Substitutions in a minibinder against a Streptomyces acylphosphatase-like protein

The target was an acylphosphatase-like domain-containing protein from Streptomyces.

Target sequence: MAEGDGVVTRGIRIRLDGAASESDIDALHKWLEREKPLADLARTDQLRIDEHSRTGEAGAPMGTGMDIVVAVIGGAAGAMFQGVVDQVRRSVEAWRANRREVEDGEPPQVRVEPVRPDDR

Starting binder: SKRKHRLFKKLYQIFADIGDENLSKEDAQKLKQKVEDIFFSEDAYDLRKSPAFRRLYFKAIWWLSDFIAQ

This is the structural model for those sequences.
């Protein structure tokens, strides 16, 4: 049963603060897709990285109000989920360190939060 | 220094600009050579000591090598 007790789908929400531009969101998304541990899971359909519109305070999407969401899929998602959360956090910090070197100003703050699948 | 910042930015931009739909293996090989030329240039001597610069280099080399092999 794909949605039943034997299969876990869990999410990680990655939210950049209001200082982030659309180019920051795109850059971080590409950065995460090209992290070997995440890419390996994606190649075997155990992980997917997407962008989701934020639900604003009124529930309406805002312009650059996109989150990056990592969906971790399948039985390995249950056993490996905390490890994936930790890897995403390390990957985000590596991106922020690189962003600091290549652009002016402080890189955006980024929240990395495990979430239930399909909820916000 | 601004010269070192430019090399970091140049390496970052190469990796960030890697296309998805139109990248050929020949283009990926050219990009891999360009990444290596930047990393091993005389001007990058101090940057090669930076963990962030090294991680960027190895990430780029891994991804391009994997792409070429596929």
């Amino acid at each position: 049963m794909a949605e039943g007790d034997g299969v876990v789908t869990r999410g990680i929400r990655i939210r950049l603060d209001g200082a982030a531009s659309e180019s920051d969101i795109d850059a971080l998304h590409k950065w995460l897709e090209r992290e070997k541990p995440l890419a390996d899971l994606a190649r075997t359909d155990q992980l997917r990285i997407d962008e989701h519109s934020r639900t604003g305070e009124a529930g309406a999407p805002m312009g650059t109000g996109m989150d990056i969401v990592v969906a971790v899929i399948g039985g390995a998602a249950g056993a490996m989920f905390q490890g994936v959360v930790d890897q995403v956090r390390r990957s985000v910090e590596a991106w922020r360190a690189n962003r600091r070197e290549v652009e002016d100003g402080e890189p955006p703050q980024v929240r990395v939060e495990p979430v239930r699948p399909d909820d916000r | 220094s601004k010269r070192k910042h430019r090399l970091f930015k140049k390496l970052y931009q190469i990796f960030a600009d890697i296309g998805d739909e139109n990248l050929s293996k020949e283009d990926a090989q050219k990009l891999k050579q360009k990444v290596e030329d930047i990393f091993f240039s005389e001007d990058a001597y101090d940057l090669r000591k930076s963990p962030a610069f090294r991680r960027l280099y190895f990430k780029a080399i891994w991804w391009l090598s994997d792409f070429i092999a596929q």

Every structure and binding outcome here was predicted by computation, and none was measured.

1. The first candidate carried Y12Q, replacing a tyrosine in the binder's helix 1 that rested against target Val102. Compared with the starting design, the initial incumbent, predicted binding was far weaker. Gln12 still touched Val102 and gained a hydrogen bond to target Asn98, but binder Lys9 lost its contact with Val102. The new bond apparently could not make up for the ring's broad packing surface.

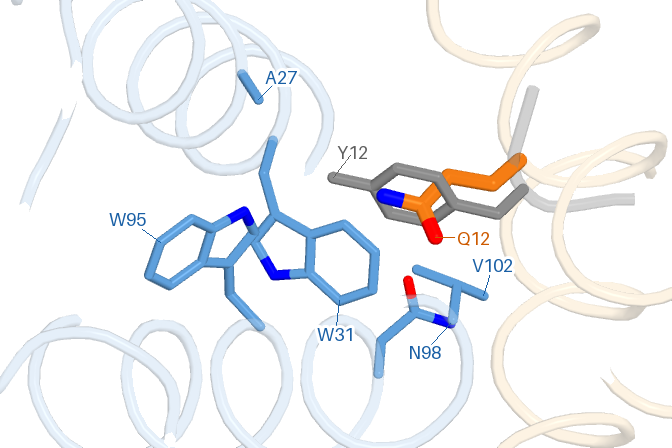
Y12Q, with the old side chain in gray, the new one in orange, and target residues including Trp31, Asn98 and Val102 in blue. Throughout, dashed lines are the polar contacts of just the one model drawn; the text goes by what most predictions agree on, which may be fewer bonds.

2. Consider F8R, A52H and W63Q together. In helix 1, Phe8 lay across target Asn98, Glu101 and Val102; in helix 4, Ala52 grazed target Asn98 and Trp63 leaned on target Arg34. The combination greatly worsened predicted binding, and no reliable bound arrangement emerged. Trading two aromatic rings for polar side chains may have removed too much packing.

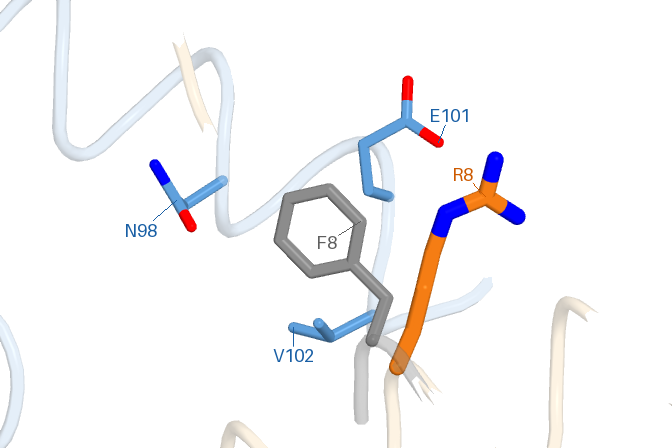
F8R superimposed on the incumbent's pose, beside target Asn98, Glu101 and Val102.

3. This candidate combined Y12F, A52Q and K59W. Tyr12 touched target Val102, and Ala52 skimmed target Asn98. Lys59, in helix 4, lay against target Trp31 and Arg34, hydrogen-bonded to their backbones and formed a salt bridge with target Glu35. In the model, the substitutions left the binder far worse at binding, with no trustworthy placement. Losing the lysine's charge was a plausible cause, though the three changes could not be separated.

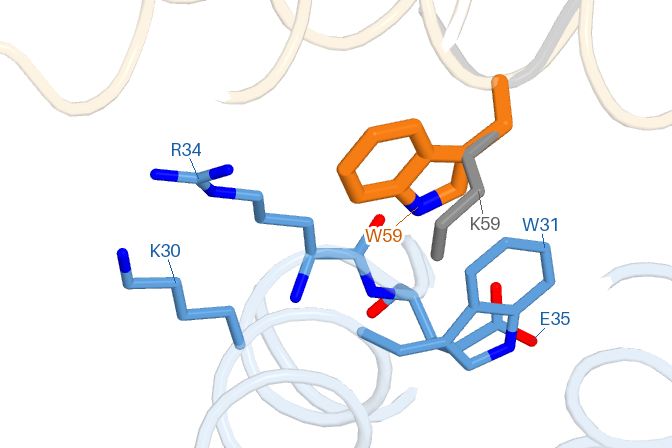
K59W overlaid on the incumbent's pose, near target Trp31, Arg34 and Glu35.

4. K59Y changed only the lysine that engaged target Trp31, Arg34 and Glu35. This binder was expected to bind far less avidly than the incumbent, and its position on the target was uncertain. Lysine's ammonium group can donate hydrogen bonds to backbone carbonyls while pairing with a carboxylate, a job that tyrosine's neutral hydroxyl probably could not take over.

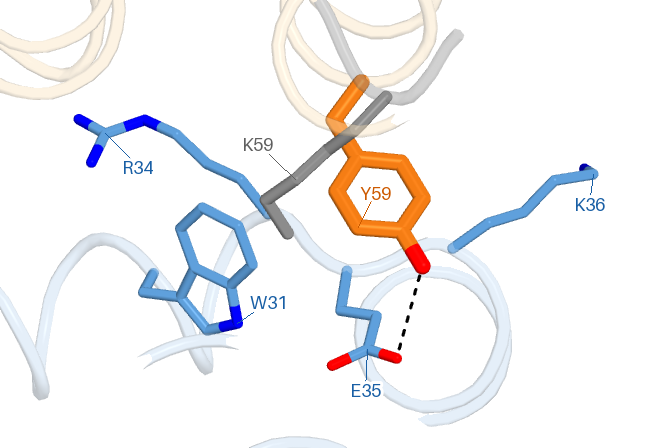
K59Y with target Trp31, Arg34, Glu35 and Lys36.

5. K9W put tryptophan in place of a helix 1 lysine that lay against target Val102. The variant's predicted grip on the target loosened. Trp9 touched the same valine and found no additional partner, so the indole may have added bulk without useful burial.

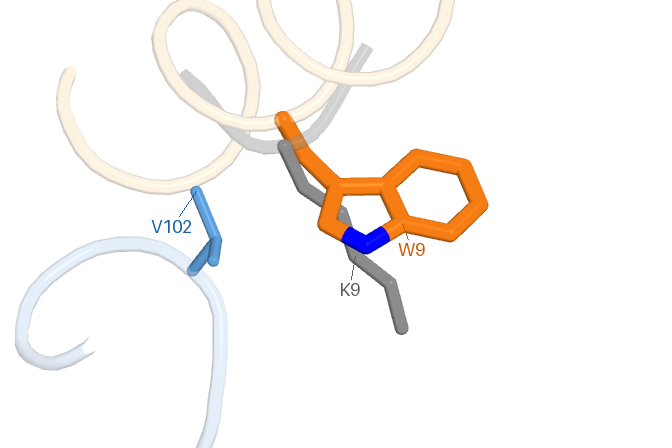
K9W beside target Val102.

6. W63A removed the helix 4 ring that rested on target Arg34. Against the incumbent, computed binding was much weaker, and no dependable complex emerged. An indole offers a wide face for an arginine to lie along, which a methyl group presumably could not supply.

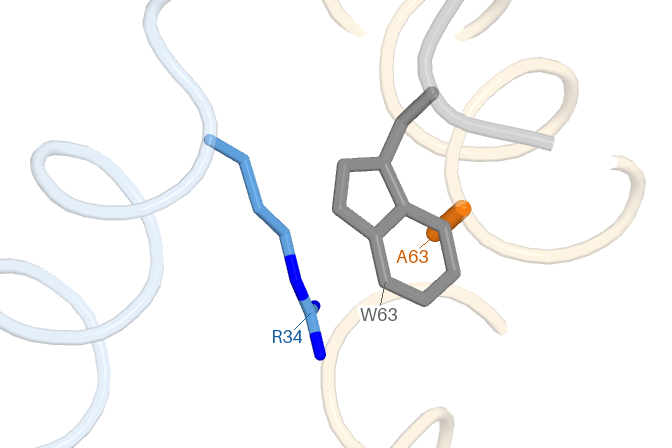
W63A beside target Arg34.

7. Take F8M, which replaced the ring spanning target Asn98, Glu101 and Val102. It sharply worsened predicted binding and left the binder's placement unresolved. Methionine is also hydrophobic, so this site seemed to need something more, perhaps the flatness and rigidity of a ring.

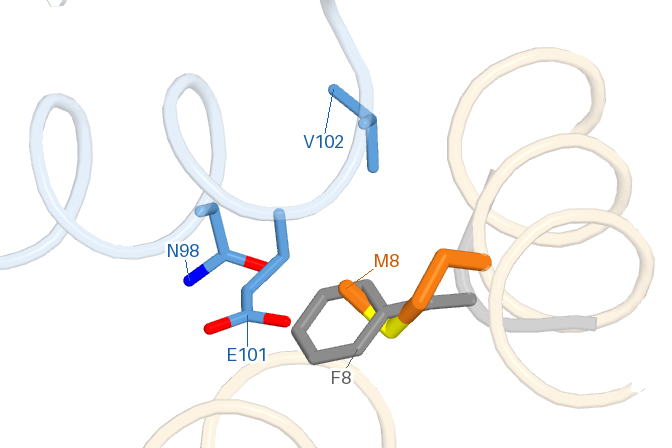
F8M superimposed on the incumbent's pose, with target Asn98, Glu101 and Val102.

8. H5W, Y12S and F15Q all fell in helix 1. His5 hydrogen-bonded to the backbone of target Glu101, Tyr12 touched target Val102, and Phe15 met target Arg34 through packing and a bond from its own backbone. The modelled binder appeared far worse at binding and had no convincing docked position. Removing the rings at 12 and 15 may have thinned the helix's contact face, although the bulk added at 5 could also have contributed.

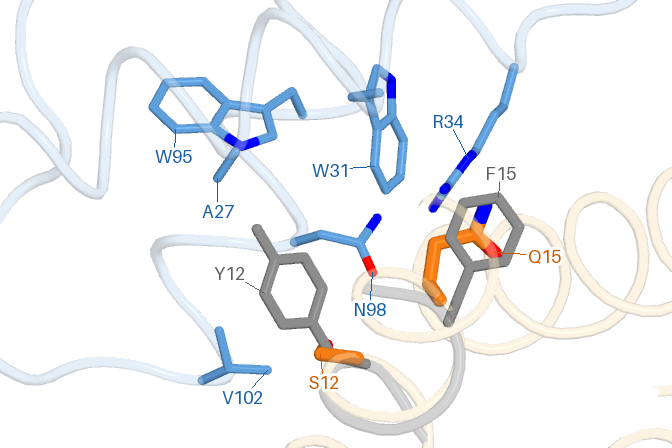
Y12S and F15Q overlaid on the incumbent's pose, near target Trp31, Arg34, Asn98 and Val102.

9. K59Y, W62Y and W63Y placed three tyrosines in helix 4. Lys59 had engaged target Trp31, Arg34 and Glu35, while Trp62 and Trp63 leaned on target Lys36 and Arg34, respectively. The candidate was expected to bind much less avidly than the incumbent, and its contacts could not be assigned reliably. K59Y had been very costly alone, so this revealed little about the other two substitutions.

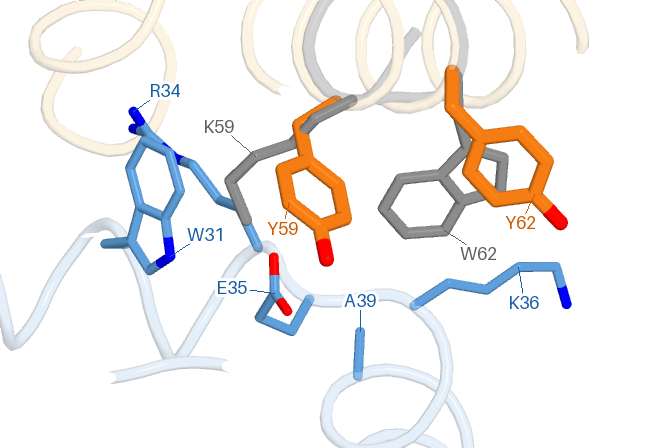
W62Y and K59Y among target Trp31, Arg34, Glu35 and Lys36.

10. R55Y, W62Y and F67I also fell in helix 4. Arg55 only brushed target Ala94, Trp62 rested on target Lys36, and Phe67 had no lasting target contact. The predicted grip tightened, and this candidate became the incumbent. Tyr55 nestled against target Trp31, Glu35 and Ala94 and hydrogen-bonded to Glu35. Tyr62 scarcely reached Lys36, and Ile67 made no steady contact. Binder Asp66 gained packing and a salt bridge with target Lys36, though it also neared the like charge of target Asp40. Tyr55's pairing of ring and hydroxyl was the likeliest source of the gain, but it was not tested alone.

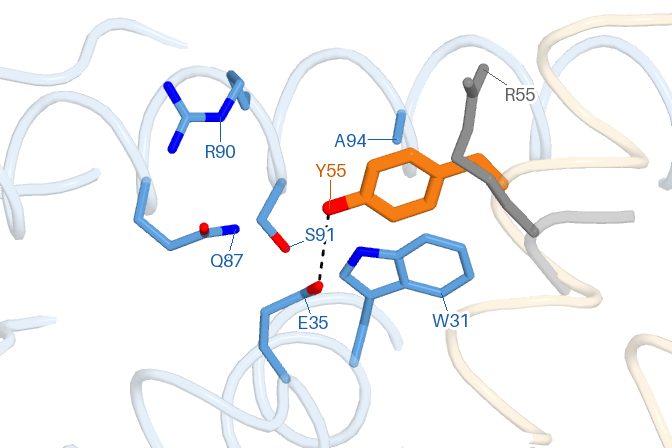
R55Y surrounded by target residues including Trp31, Glu35 and Ala94.

11. F15W enlarged the helix 1 residue that lay against target Arg34 and bonded to it through the binder's backbone. Relative to the incumbent, predicted binding was stronger, and the substitution was carried forward. Trp15 reached both target Trp31 and Arg34, while the backbones of binder residues 15 and 18 lost their hydrogen bonds to Arg34. Broader aromatic packing may have outweighed those losses.

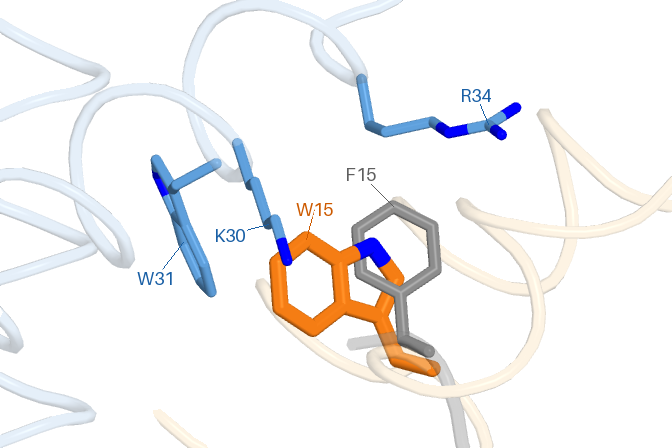
F15W with target Lys30, Trp31 and Arg34.

12. Consider K59L, at the lysine that still touched target Trp31, bonded to the backbones of Trp31 and Arg34, and paired with target Glu35. It greatly worsened computed binding, leaving no credible bound structure. Leucine offered hydrocarbon without a charged tip, which suggested that packing alone was insufficient here.

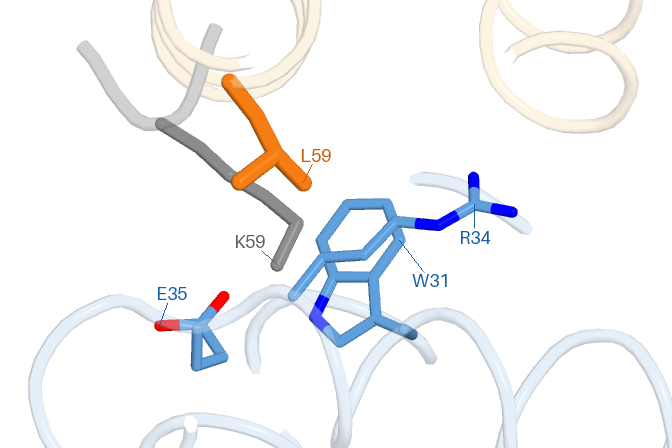
K59L near target Trp31, Arg34 and Glu35.

13. This candidate combined F8W, the reversion W15F, and A69S. Phe8 covered target Asn98, Glu101 and Val102, Trp15 touched target Trp31 and Arg34, and Ala69 in helix 4 had no stable target partner. In the model, the binder appeared better at binding, and it became the incumbent. Trp8 kept the old packing and added a hydrogen bond to target Asn98, which binder Leu56 now touched too. Phe15 retained both of the tryptophan's partners, and Ser69 found none. An aromatic ring with a hydrogen bond donor at position 8 plausibly explained the improvement, although no candidate isolated it.

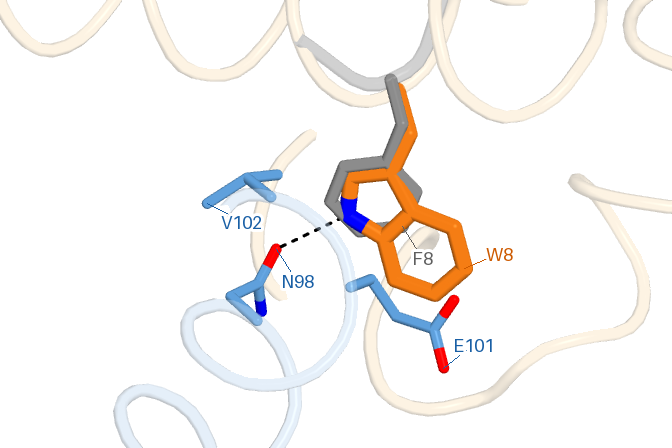
F8W beside target Asn98, Glu101 and Val102.

14. Y12R, Y55F and K59N came together. Tyr12 by now lay against target Trp31, Asn98 and Val102. Tyr55 touched target Trp31, Glu35 and Ala94 and hydrogen-bonded to Glu35 and Gln87, while Lys59 held target Trp31, Arg34 and Glu35. The candidate was expected to bind far less avidly than the incumbent and could not be placed with confidence. Removing both the hydroxyl at 55 and the charge at 59 may have dismantled the polar network around Glu35.

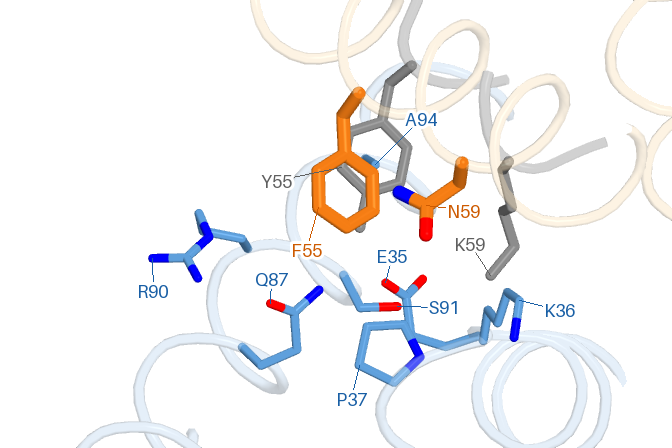
Y55F and K59N with target residues including Glu35, Gln87 and Ala94.

15. L56V shortened a helix 4 side chain that sat against target Trp31 and Asn98. The predicted grip loosened dramatically. Val56 kept both partners, so the contacts did not explain the drop. Valine's shorter reach or lower preference for helices might have mattered.

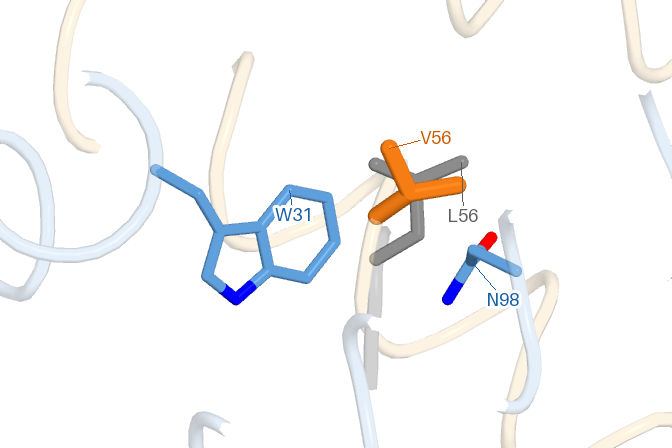
L56V beside target Trp31 and Asn98.

16. Y12F, L56Y and K59R altered three neighbors of target Trp31. Tyr12 also touched target Asn98 and Val102, Leu56 touched Asn98, and Lys59 bonded to target Arg34 and Glu35. Set against the incumbent, modelled binding was far weaker, with no reliable arrangement to inspect. Arginine preserved the charge, but its larger head, crowding at 56 or the missing hydroxyl at 12 could each have spoiled the fit.

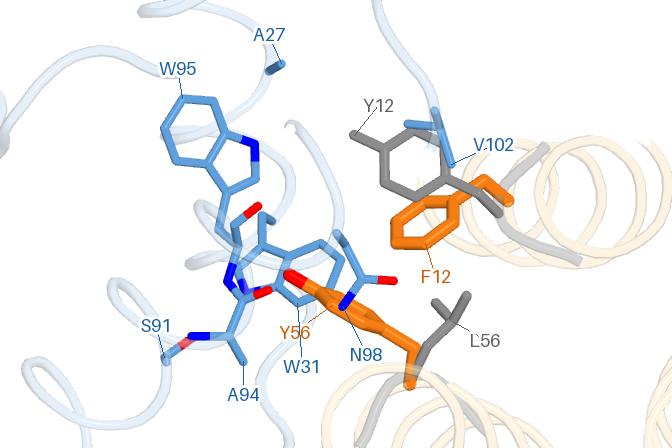
Y12F and L56Y superimposed on the incumbent's pose, near target Trp31, Trp95, Asn98 and Val102.

17. Take G19Y, A52Q and K59Y. Gly19, in a binder loop, grazed target Arg34; Ala52 touched target Ala97 and bonded through its backbone to target Asn98; Lys59 engaged target Trp31, Arg34 and Glu35. The set severely worsened predicted binding and left the complex ill defined. Given its earlier effect alone, K59Y may have been enough to account for this.

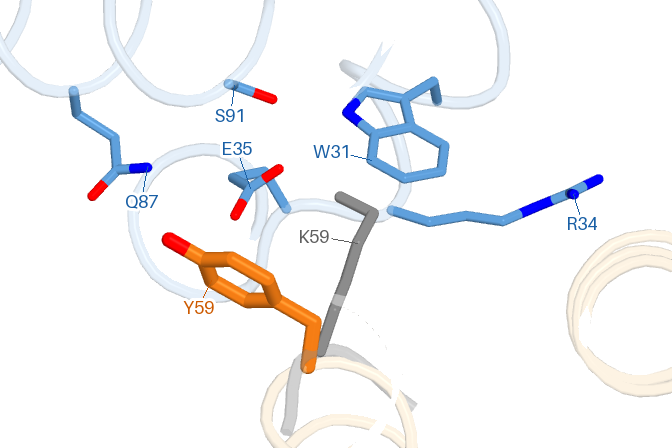
K59Y overlaid on the incumbent's pose, with target residues including Trp31, Arg34 and Glu35.

18. This candidate carried W8L, D20E and A52G. Trp8 covered target Asn98, Glu101 and Val102 and bonded to Asn98, the loop's Asp20 formed a salt bridge with target Arg34, and Ala52 met target Ala97 and Asn98. In the model, the binder appeared much worse at binding and had no settled position. Losing the ring at 8 echoed F8M, though glycine may also have destabilized helix 4 and glutamate may have shifted the salt bridge.

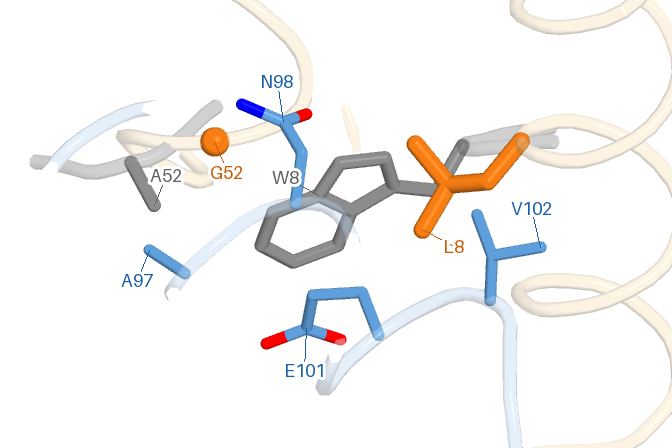
W8L and A52G near target Ala97, Asn98, Glu101 and Val102.

19. K59N on its own replaced the lysine that bonded to the backbones of target Trp31 and Arg34 and paired with target Glu35. The binder was expected to bind far less avidly than the incumbent. Asn59 hydrogen-bonded to Glu35, but the salt bridge, backbone bonds and Trp31 packing disappeared, and binder Asp66 no longer rested on target Lys36. A short, neutral amide apparently lacked the necessary reach and charge.

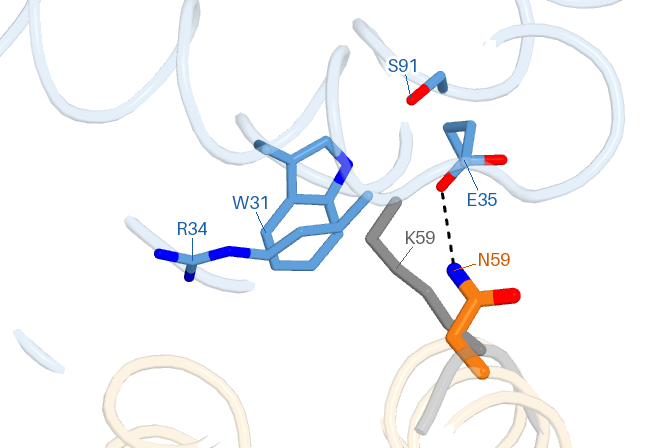
K59N with target Trp31, Arg34, Glu35 and Ser91.

The best design overall was candidate 13, predicted to bind far better than the start and with a confidently modelled interface. It carried F8W, R55Y, W62Y, F67I and A69S, with position 15 back at phenylalanine.

Final binder: SKRKHRLWKKLYQIFADIGDENLSKEDAQKLKQKVEDIFFSEDAYDLRKSPAFRYLYFKAIYWLSDIISQ

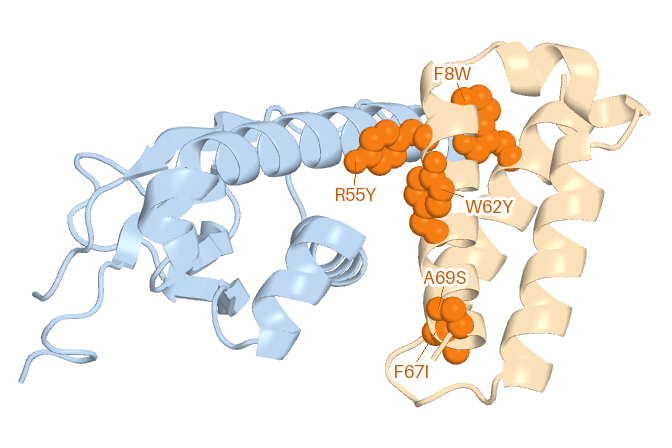
The final complex, with the target in pale blue, the binder in pale orange, and side chains that differ from the start as orange spheres.

The predictions favored a binder that covered two target patches, one around Trp31, Arg34 and Glu35 and the other around Asn98, Glu101 and Val102. At the first, they favored lysine at binder position 59, whose long chain and charged tip combined packing, backbone hydrogen bonds and a salt bridge. Every candidate that replaced it fared far worse. Nearby, leucine was preferred to valine at 56 and tryptophan to alanine at 63, while either phenylalanine or tryptophan served at 15. Tyrosine at 55 supplied both packing and hydrogen bonds, though it arrived alongside other substitutions.

At the second patch, the predictions favored aromatic rings at binder positions 8 and 12, with tryptophan and tyrosine in the best design. They argued against swapping those rings for flexible or polar chains, adding tryptophan at 9 where it reached nothing new, or giving up a well-placed ring or charge for an isolated hydrogen bond.